User: The target is DNA primase from Pseudomonadota.

Target sequence: MPVDNSKLARWQSLDAAMVLKALADYAKEDQSYVPRLDTRSSRWHASAAGNDFEILCTGPKFWDDRANCGGGGALDLAMHLFGISFKKAARLLAERNL

Starting nanobody, numbered sequentially rather than by an antibody scheme: DVQLVESGGGSVQAGGSLRLSCAASGRTFSDYLMAWFRQAPGKEREFVVAIAQLFGKTSYADSVKGRFTISVDNAKDTVYLQMNSLKPEDTAVYYCAASDSFKIDDRGSFYWGLGTQVTVSS

Computed backbone of the complex, before any changes:
């Protein structure tokens, strides 16, 4: 399926917490988390494809607290959660109507 | 784009300390992953430390843990690297770097400073 520039831009701007909930098998917000810099920040325990994650989200950006790495945008998050290529991530996002 | 200017390099004897500074200009400083890398002559540029200020997280290379500390001053848009217990192996050009992709291993996404020399003599 071809991916046009408007889809790429949309995926880059989607809220990371919303994308996480849409992609993960399980996602639960840590209600005890207190944001340090940006009040939009949230912390999530999630599982996807047999793996567990501790993800901080602020707008479209995320940080994996266990892997000590991060990214920005829905494609990056999909690739991170599932260990898949850009092409497969784009297909997954489209299949999930994101 | 962001521009980065390092300072604070110099010569010191083993066991000594130095503090490097990296002044950032351009975009909002806190939106970047800020990092220090270093490169010794004839070697590849290597990761030293990063701070994801947006999330309050830091990551240190094993070789510098407990000796180096990264910090930030948001009022001055400046990142610091406090280097203690310096060893001759720490001798290198130190580069400040910034990435809006937040991927340490995606060096093509980094904006780089010009570097500052640190020399540690035994």
């Amino acid at each position: 399926m071809p991916v046009d520039n408007s889809k790429l831009a949309r995926w880059q701007s989607l809220d990371a917490a919303m994308v996480l909930k849409a992609l993960a098998d399980y996602a639960k917000e840590d209600q005890s988390y207190v944001p340090r810099l940006d009040t939009r920040s949230s912390r999530w325990h999630a599982s996807a494809a047999g793996n567990d994650f501790e993800i901080l989200c602020t707008g479209p950006k995320f940080w994996d607290d266990r892997a000590n790495c991060g990214g920005g945008g829905a494609l990056d998050l999909a690739m991170h959660l599932f260990g898949i290529s850009f092409k497969k991530a784009a297909r997954l996002l489209a299949e999930r109507n994101l | 784009d962001v521009q980065l200017v390092e300072s604070g390099g110099g010569s010191v004897q083993a066991g000594g300390s130095l503090r490097l500074s990296c002044a950032a200009s351009g975009r909002t400083f806190s939106d970047y992953l800020m990092a220090w890398f270093r490169q010794a002559p004839g070697k590849e540029r290597e990761f030293v430390v990063a701070i994801a200020q947006l999330f309050g997280k830091t990551s240190y290379a094993d070789s510098v843990k407990g000796r180096f500390t990264i910090s930030v001053d948001n009022a001055k848009d400046t990142v610091y690297l406090q280097m203690n217990s310096l060893k001759p192996e720490d001798t290198a050009v130190y580069y400040c770097a910034a990435s809006d992709s937040f991927k340490i291993d995606d060096r093509g996404s980094f904006y780089w400073g010009l570097g500052t020399q640190v020399t540690v003599s035994s």

Model: All structures and binding outcomes discussed here are computed predictions, not measurements.

User: What does F55L in the binder's CDR2 do?

Model: It scores far below the starting design. Binder F55 lies against target strand residues L56, C57, T58, K61, F62 and W63, whereas the leucine version has no reliable predicted placement. Leucine is also hydrophobic, but probably cannot cover this patch as a broad, flat ring does.

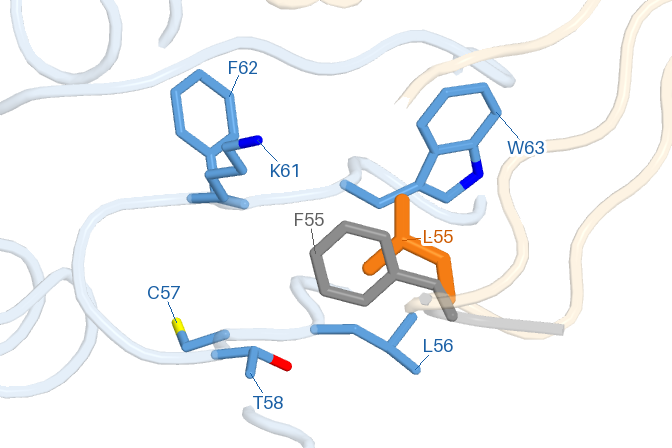
F55L overlaid on the earlier pose, with the old side chain gray, the new one orange, and target L56, C57, T58, K61, F62 and W63 blue. Each close-up shows one of several predicted models, with close polar atoms joined by dashes; the text goes by what most predictions agree on, which may be fewer bonds.

User: And D106S, in CDR3?

Model: It scores about level with the starting design, which stays. Neither side chain makes a lasting target contact, so this charge seems to matter little. Binder F102 loses its contact with target W63 at no evident cost.

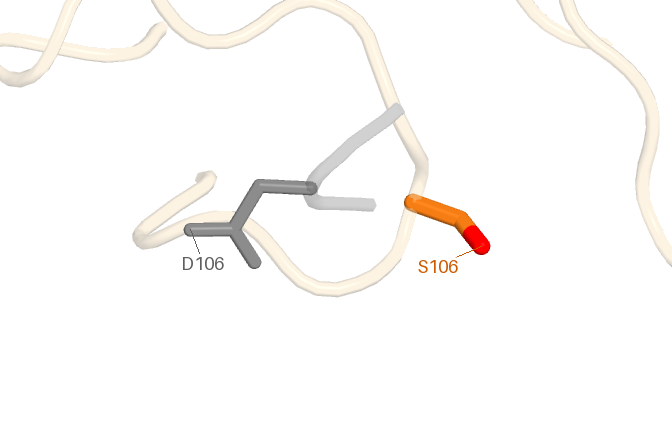
D106S, with no target residue near enough to draw.

User: How about F55T together with the CDR3 substitution D100I?

Model: This candidate is a far poorer predicted binder. It gives up the F55 ring and an aspartate that only grazes target K61, and its placement becomes uncertain. Given F55L, losing the ring is the likelier cause, though the pair does not isolate it.

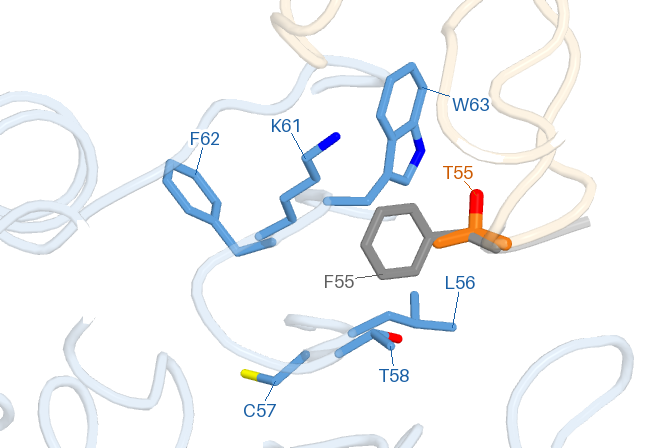
F55T overlaid on the earlier pose, beside target L56, C57, T58, K61, F62 and W63.

User: What about D31Y in CDR1 with T58K in CDR2?

Model: The pair scores above the starting design, and both substitutions carry forward in the best design so far. Binder D31 makes a backbone hydrogen bond to target K61; Y31 rests against target loop residues L37 and D38 and hydrogen-bonds to D38. Binder position 58 only brushes target N68 either way, while binder S59 gains contact with target W63 and a hydrogen bond to the N68 backbone. A ring with a hydroxyl plausibly suits that hydrophobic and acidic loop, but either substitution could contribute.

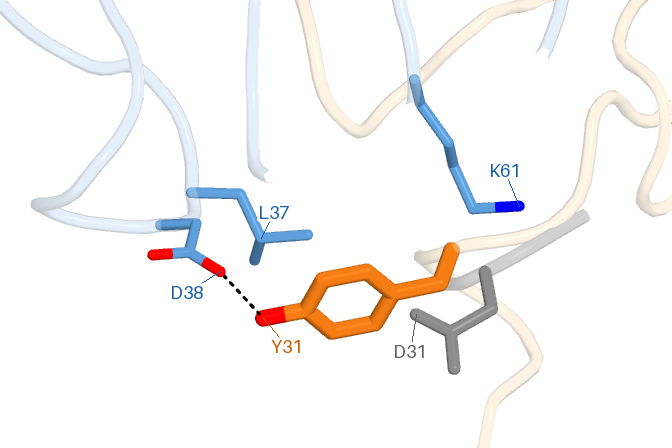
D31Y with target L37, D38 and K61.

User: From there, how does S30H in CDR1 with K57L in CDR2 fare?

Model: It scores far below the best design so far. Binder S30 touches target L37, while K57 lies along target L56 and W63 and forms a salt bridge with D65. No dependable pose emerges for the variant. Leucine cannot keep that charge pairing, which may explain the drop, although the bulkier histidine could also interfere.

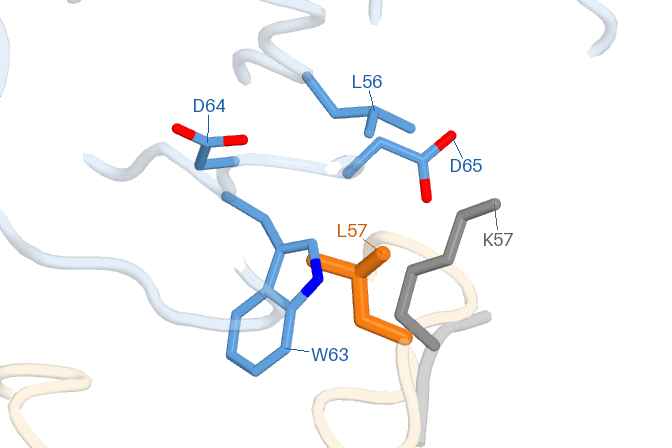
K57L overlaid on the earlier pose, near target L56, W63, D64 and D65.

User: What happens with S101Y in CDR3?

Model: The result is a much poorer predicted binder. The backbone of binder S101 hydrogen-bonds to the backbone of target G72, and with tyrosine the complex is no longer modelled with confidence. Such a close approach between chains may leave no room for a large ring.

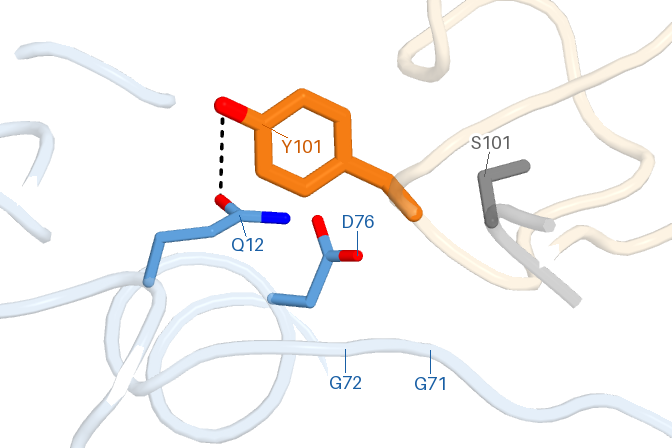
S101Y with target Q12, G71, G72 and D76.

User: What if Y31R is combined with L54Y in CDR2?

Model: Together they score far below the best design so far. Binder Y31 covers target L37 and D38, and L54 sits against target T58 and K61, but the variant cannot be placed reliably. Arginine could in principle pair with D38, yet it removes the ring, and tyrosine may crowd the strand. Either could be responsible.

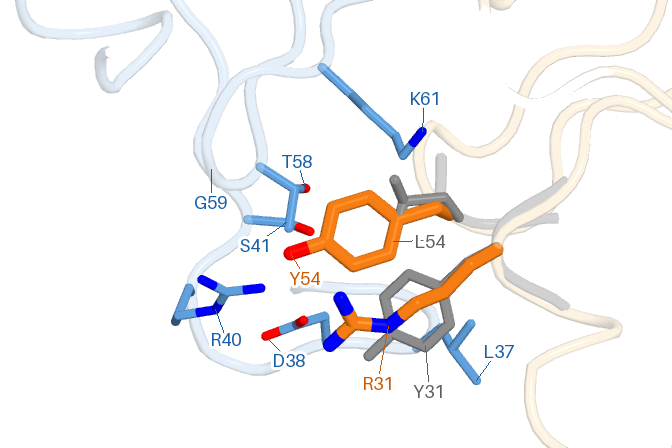
L54Y and Y31R overlaid on the earlier pose, near target L37, D38, T58 and K61.

User: And K103S with D105I, both in CDR3?

Model: This candidate scores far above the best design so far and replaces it, so both substitutions stay. Binder K103 forms a salt bridge with target D76; S103 only skims target Q12, G72 and D76. Binder D105 has no stable contact, but I105 settles against target L75, D76, M79 and F86, a largely hydrophobic helical surface.

The loop's bonds shift too: binder F102 takes over from S101 in pairing with the target G72 backbone, and the binder I104 backbone bonds to target D76. Binder L33 loses contact with target W63. The new packing and backbone bonds probably outweigh the lost salt bridge, though neither substitution can take sole credit.

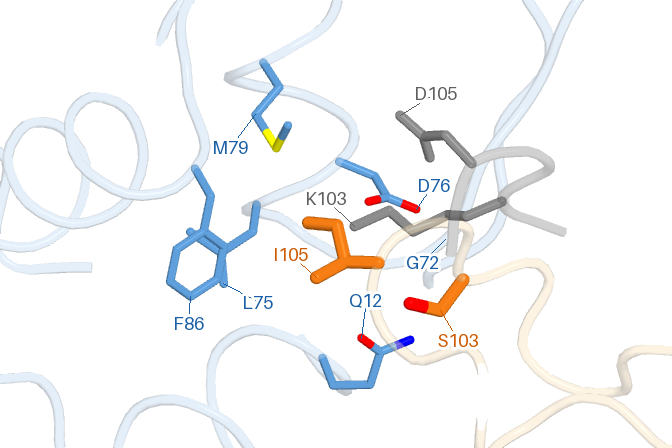
K103S and D105I, with the old binder overlaid on the new pose, near target Q12, G72, L75, D76, M79 and F86.

User: What does D100I with I105L give?

Model: It scores about the same, and neither substitution is kept. Binder position 100 loses a salt bridge to target K61 but retains its backbone hydrogen bond there. Binder L105 still meets target D76 and M79 but not L75 or F86, and binder S59 adds contact with target N68. The salt bridge seems dispensable and leucine adequate, unless the effects offset each other.

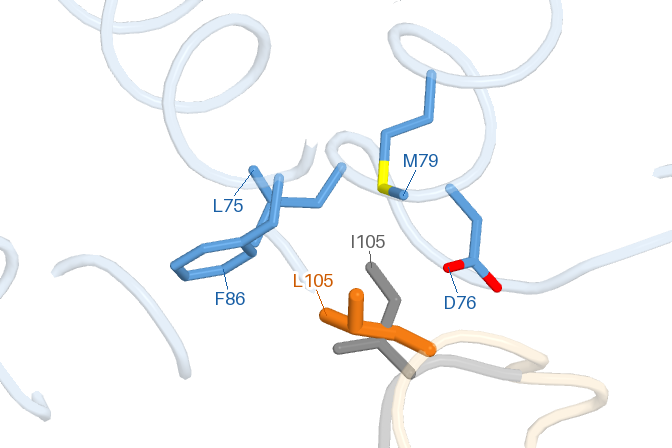
I105L with target L75, D76, M79 and F86.

User: How does S103R compare?

Model: It is a far poorer predicted binder. Where serine makes only glancing contact, arginine forms a salt bridge with target D76. However, binder I104 loses its backbone bond to D76, and I105 comes away from target L75 and D76. A long, positive side chain here seems to compete with the rest of the loop for the helix, as the original lysine may also do.

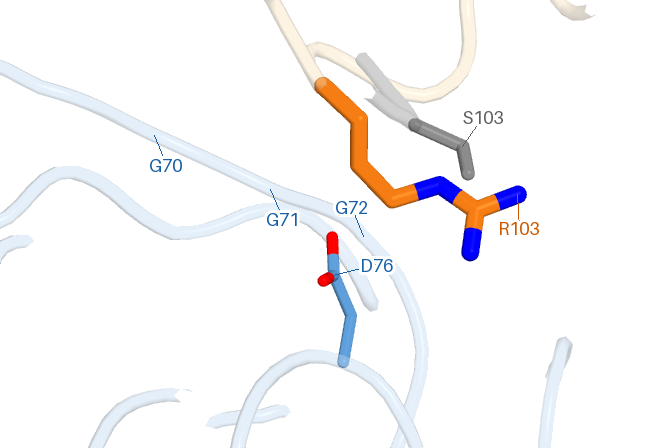
S103R, with the old binder overlaid on the new pose, near target G70, G71, G72 and D76.

User: What about F55N?

Model: Asparagine scores far below the best design so far. The ring spanning the target strands from L56 to W63 gives way to a small polar amide, and the pose becomes uncertain. As with leucine and threonine, the missing aromatic surface is the likely reason.

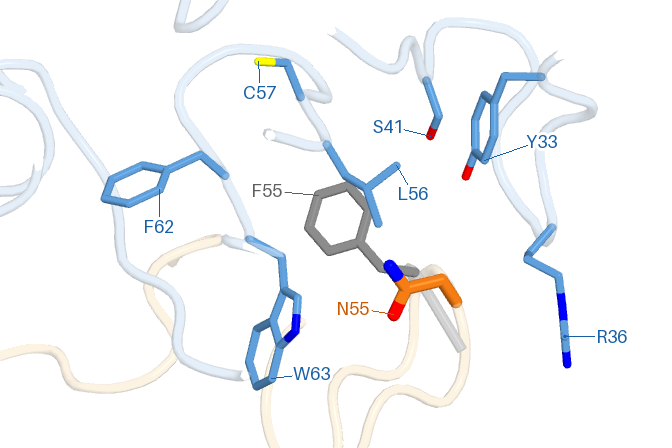
F55N overlaid on the earlier pose, near target Y33, L56, C57, F62 and W63.

User: And F102K, in CDR3?

Model: That makes a much poorer predicted binder. Binder F102 lies against target K61 and G71 while its backbone pairs with G72; the lysine variant finds no convincing placement. It removes the ring and would put a positive charge beside target K61, both plausibly unfavorable.

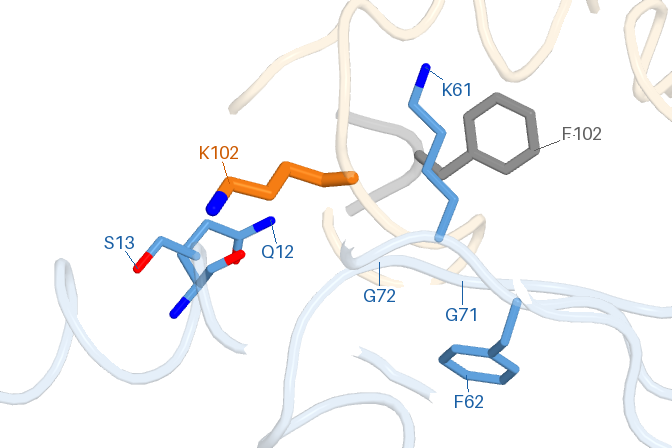
F102K overlaid on the earlier pose, near target Q12, K61, F62, G71 and G72.

User: What comes of L54D with I104F?

Model: The pair scores far below the best design so far. Binder L54 contacts target T58 and K61, and the I104 backbone bonds to target D76, but the variant's contacts cannot be modelled reliably. Aspartate may be a poor substitute for hydrophobic packing even near a lysine, or phenylalanine may displace CDR3.

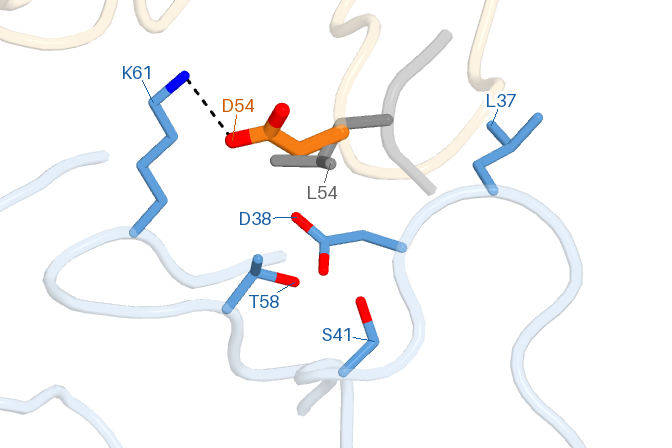
L54D with target L37, D38, S41, T58 and K61.

User: And Y31N with L54I?

Model: This candidate scores below the best design so far. Binder N31 keeps the backbone hydrogen bond to target K61 that Y31 now makes, but loses the packing against target L37 and D38. Binder I54 retains contact with target T58 and K61 and adds L37. The lost ring seems the likelier cost, though the effects are not separated.

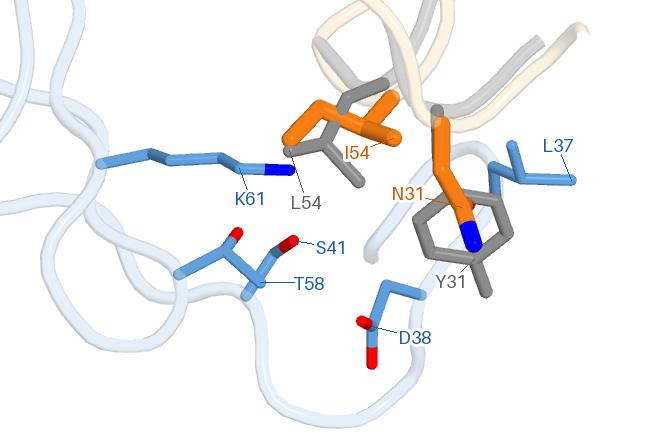
L54I and Y31N with target L37, D38, S41, T58 and K61.

User: What does F102W do?

Model: It gives a better predicted binder and becomes the best design so far. Like phenylalanine, binder W102 rests on target K61 and G71 and pairs with the G72 backbone. Binder I105 trades packing against target D76 for a backbone hydrogen bond to it, and F55 loses contact with target K61. The larger ring may cover the same surface more fully, though its unchanged partners do not establish why it helps.

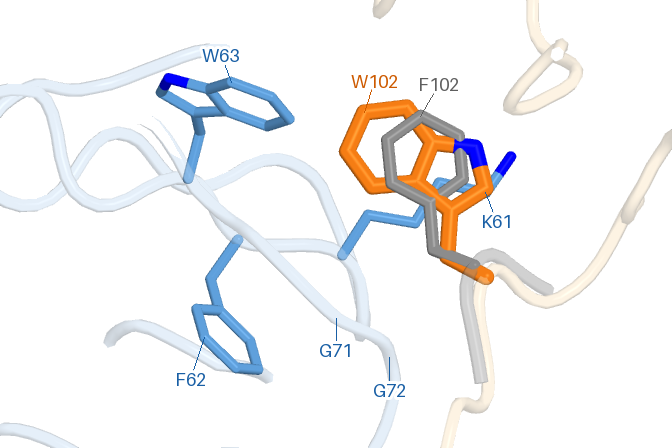
F102W with target K61, F62, W63, G71 and G72.

User: With W102 in place, how does S101L fare?

Model: It scores far below the best design so far. Binder S101 now only grazes target Q12, K61 and G72, yet leucine leaves the complex without a trustworthy pose. Together with S101Y, this suggests a tight space.

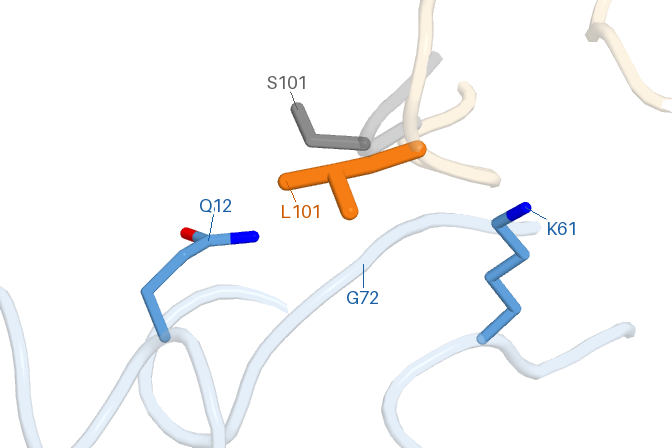
S101L overlaid on the earlier pose, near target Q12, K61 and G72.

User: What about S101P?

Model: Proline also makes a far poorer predicted binder, with an uncertain placement instead of serine's light contacts. It is compact, but it restricts the backbone and removes an amide hydrogen, which could distort CDR3.

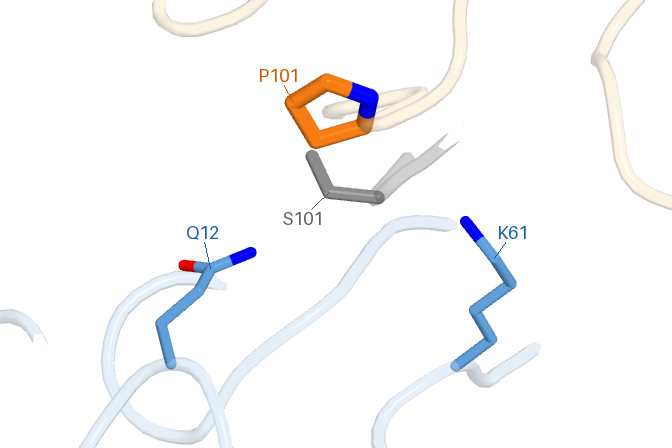
S101P with target Q12 and K61.

User: And Y31P with S59G in CDR2?

Model: These score far below the best design so far. Binder Y31 engages target L37, D38 and K61, while S59 touches target W63 and bonds to the N68 backbone. The variant has no dependable pose. Both substitutions remove interacting side chains and alter backbone flexibility, so either could do the damage.

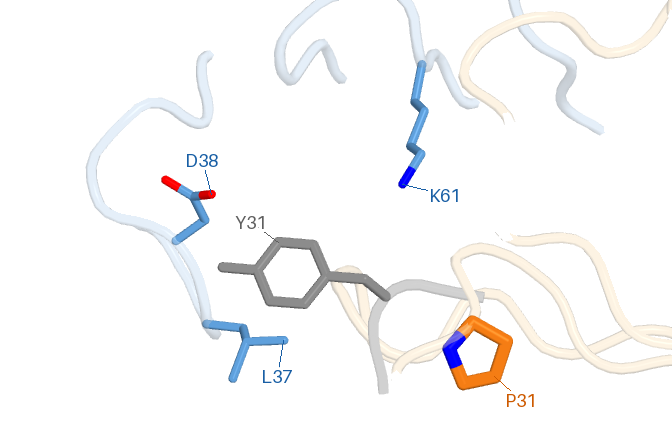
Y31P overlaid on the earlier pose, near target L37, D38 and K61.

User: How about D100T with S101T?

Model: The candidate scores about level with the best design so far and is not kept. Binder T100 preserves the backbone bond to target K61, and T101 brushes target Q12, K61 and G72 as serine does. Binder Y31 loses its backbone bond to K61 without evident cost. Threonine is apparently similar enough to serine to fit at 101.

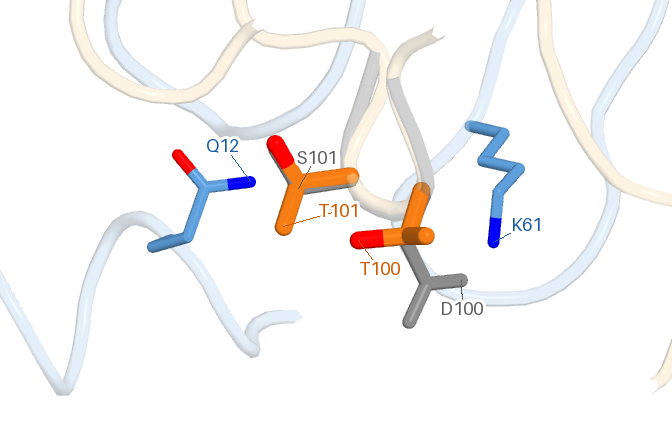
S101T and D100T with target Q12 and K61.

User: Which design is best overall?

Model: The one carrying D31Y, T58K, F102W, K103S and D105I. It is a far better predicted binder than the start, with a confidently modelled interface.

Final sequence: DVQLVESGGGSVQAGGSLRLSCAASGRTFSYYLMAWFRQAPGKEREFVVAIAQLFGKKSYADSVKGRFTISVDNAKDTVYLQMNSLKPEDTAVYYCAASDSWSIIDRGSFYWGLGTQVTVSS

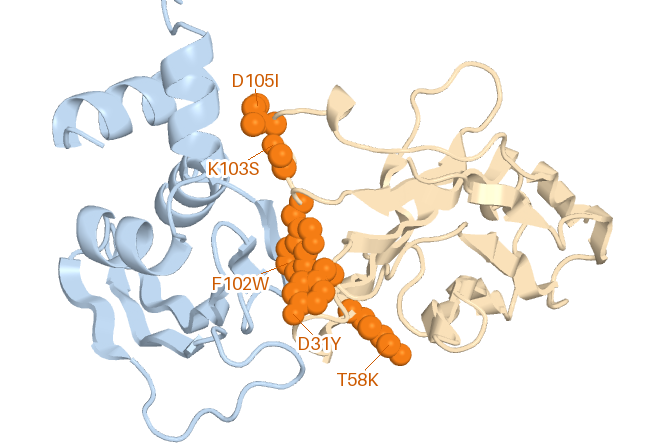
The final complex, with the target pale blue, the binder pale orange, and side chains that differ from the start as orange spheres.

User: What does this target want from a binder?

Model: The predictions favor aromatic rings at three binder positions: tyrosine at 31 against target L37 and D38, phenylalanine at 55 across the target strands, and tryptophan at 102 over target K61 and G71. Around them, hydrophobic binder L54 meets target T58 and K61, binder K57 pairs with target D65, and binder S59 bonds to the target N68 backbone, although these three are only changed alongside other positions.

In CDR3, they favor a small polar residue at 103, where the final serine hydrogen-bonds to target Q12, combined with an aliphatic one at 105, where isoleucine reaches target M79 and F86. Target D76 is then held by the backbone of binder residues 104 and 105. Binder position 101 suits serine or threonine, while the acidic side chains at 100 and 106 appear dispensable.

The predictions argue against removing any of the three rings, placing bulk or proline at 101, or putting a long positive side chain at 103, even though it offers a salt bridge.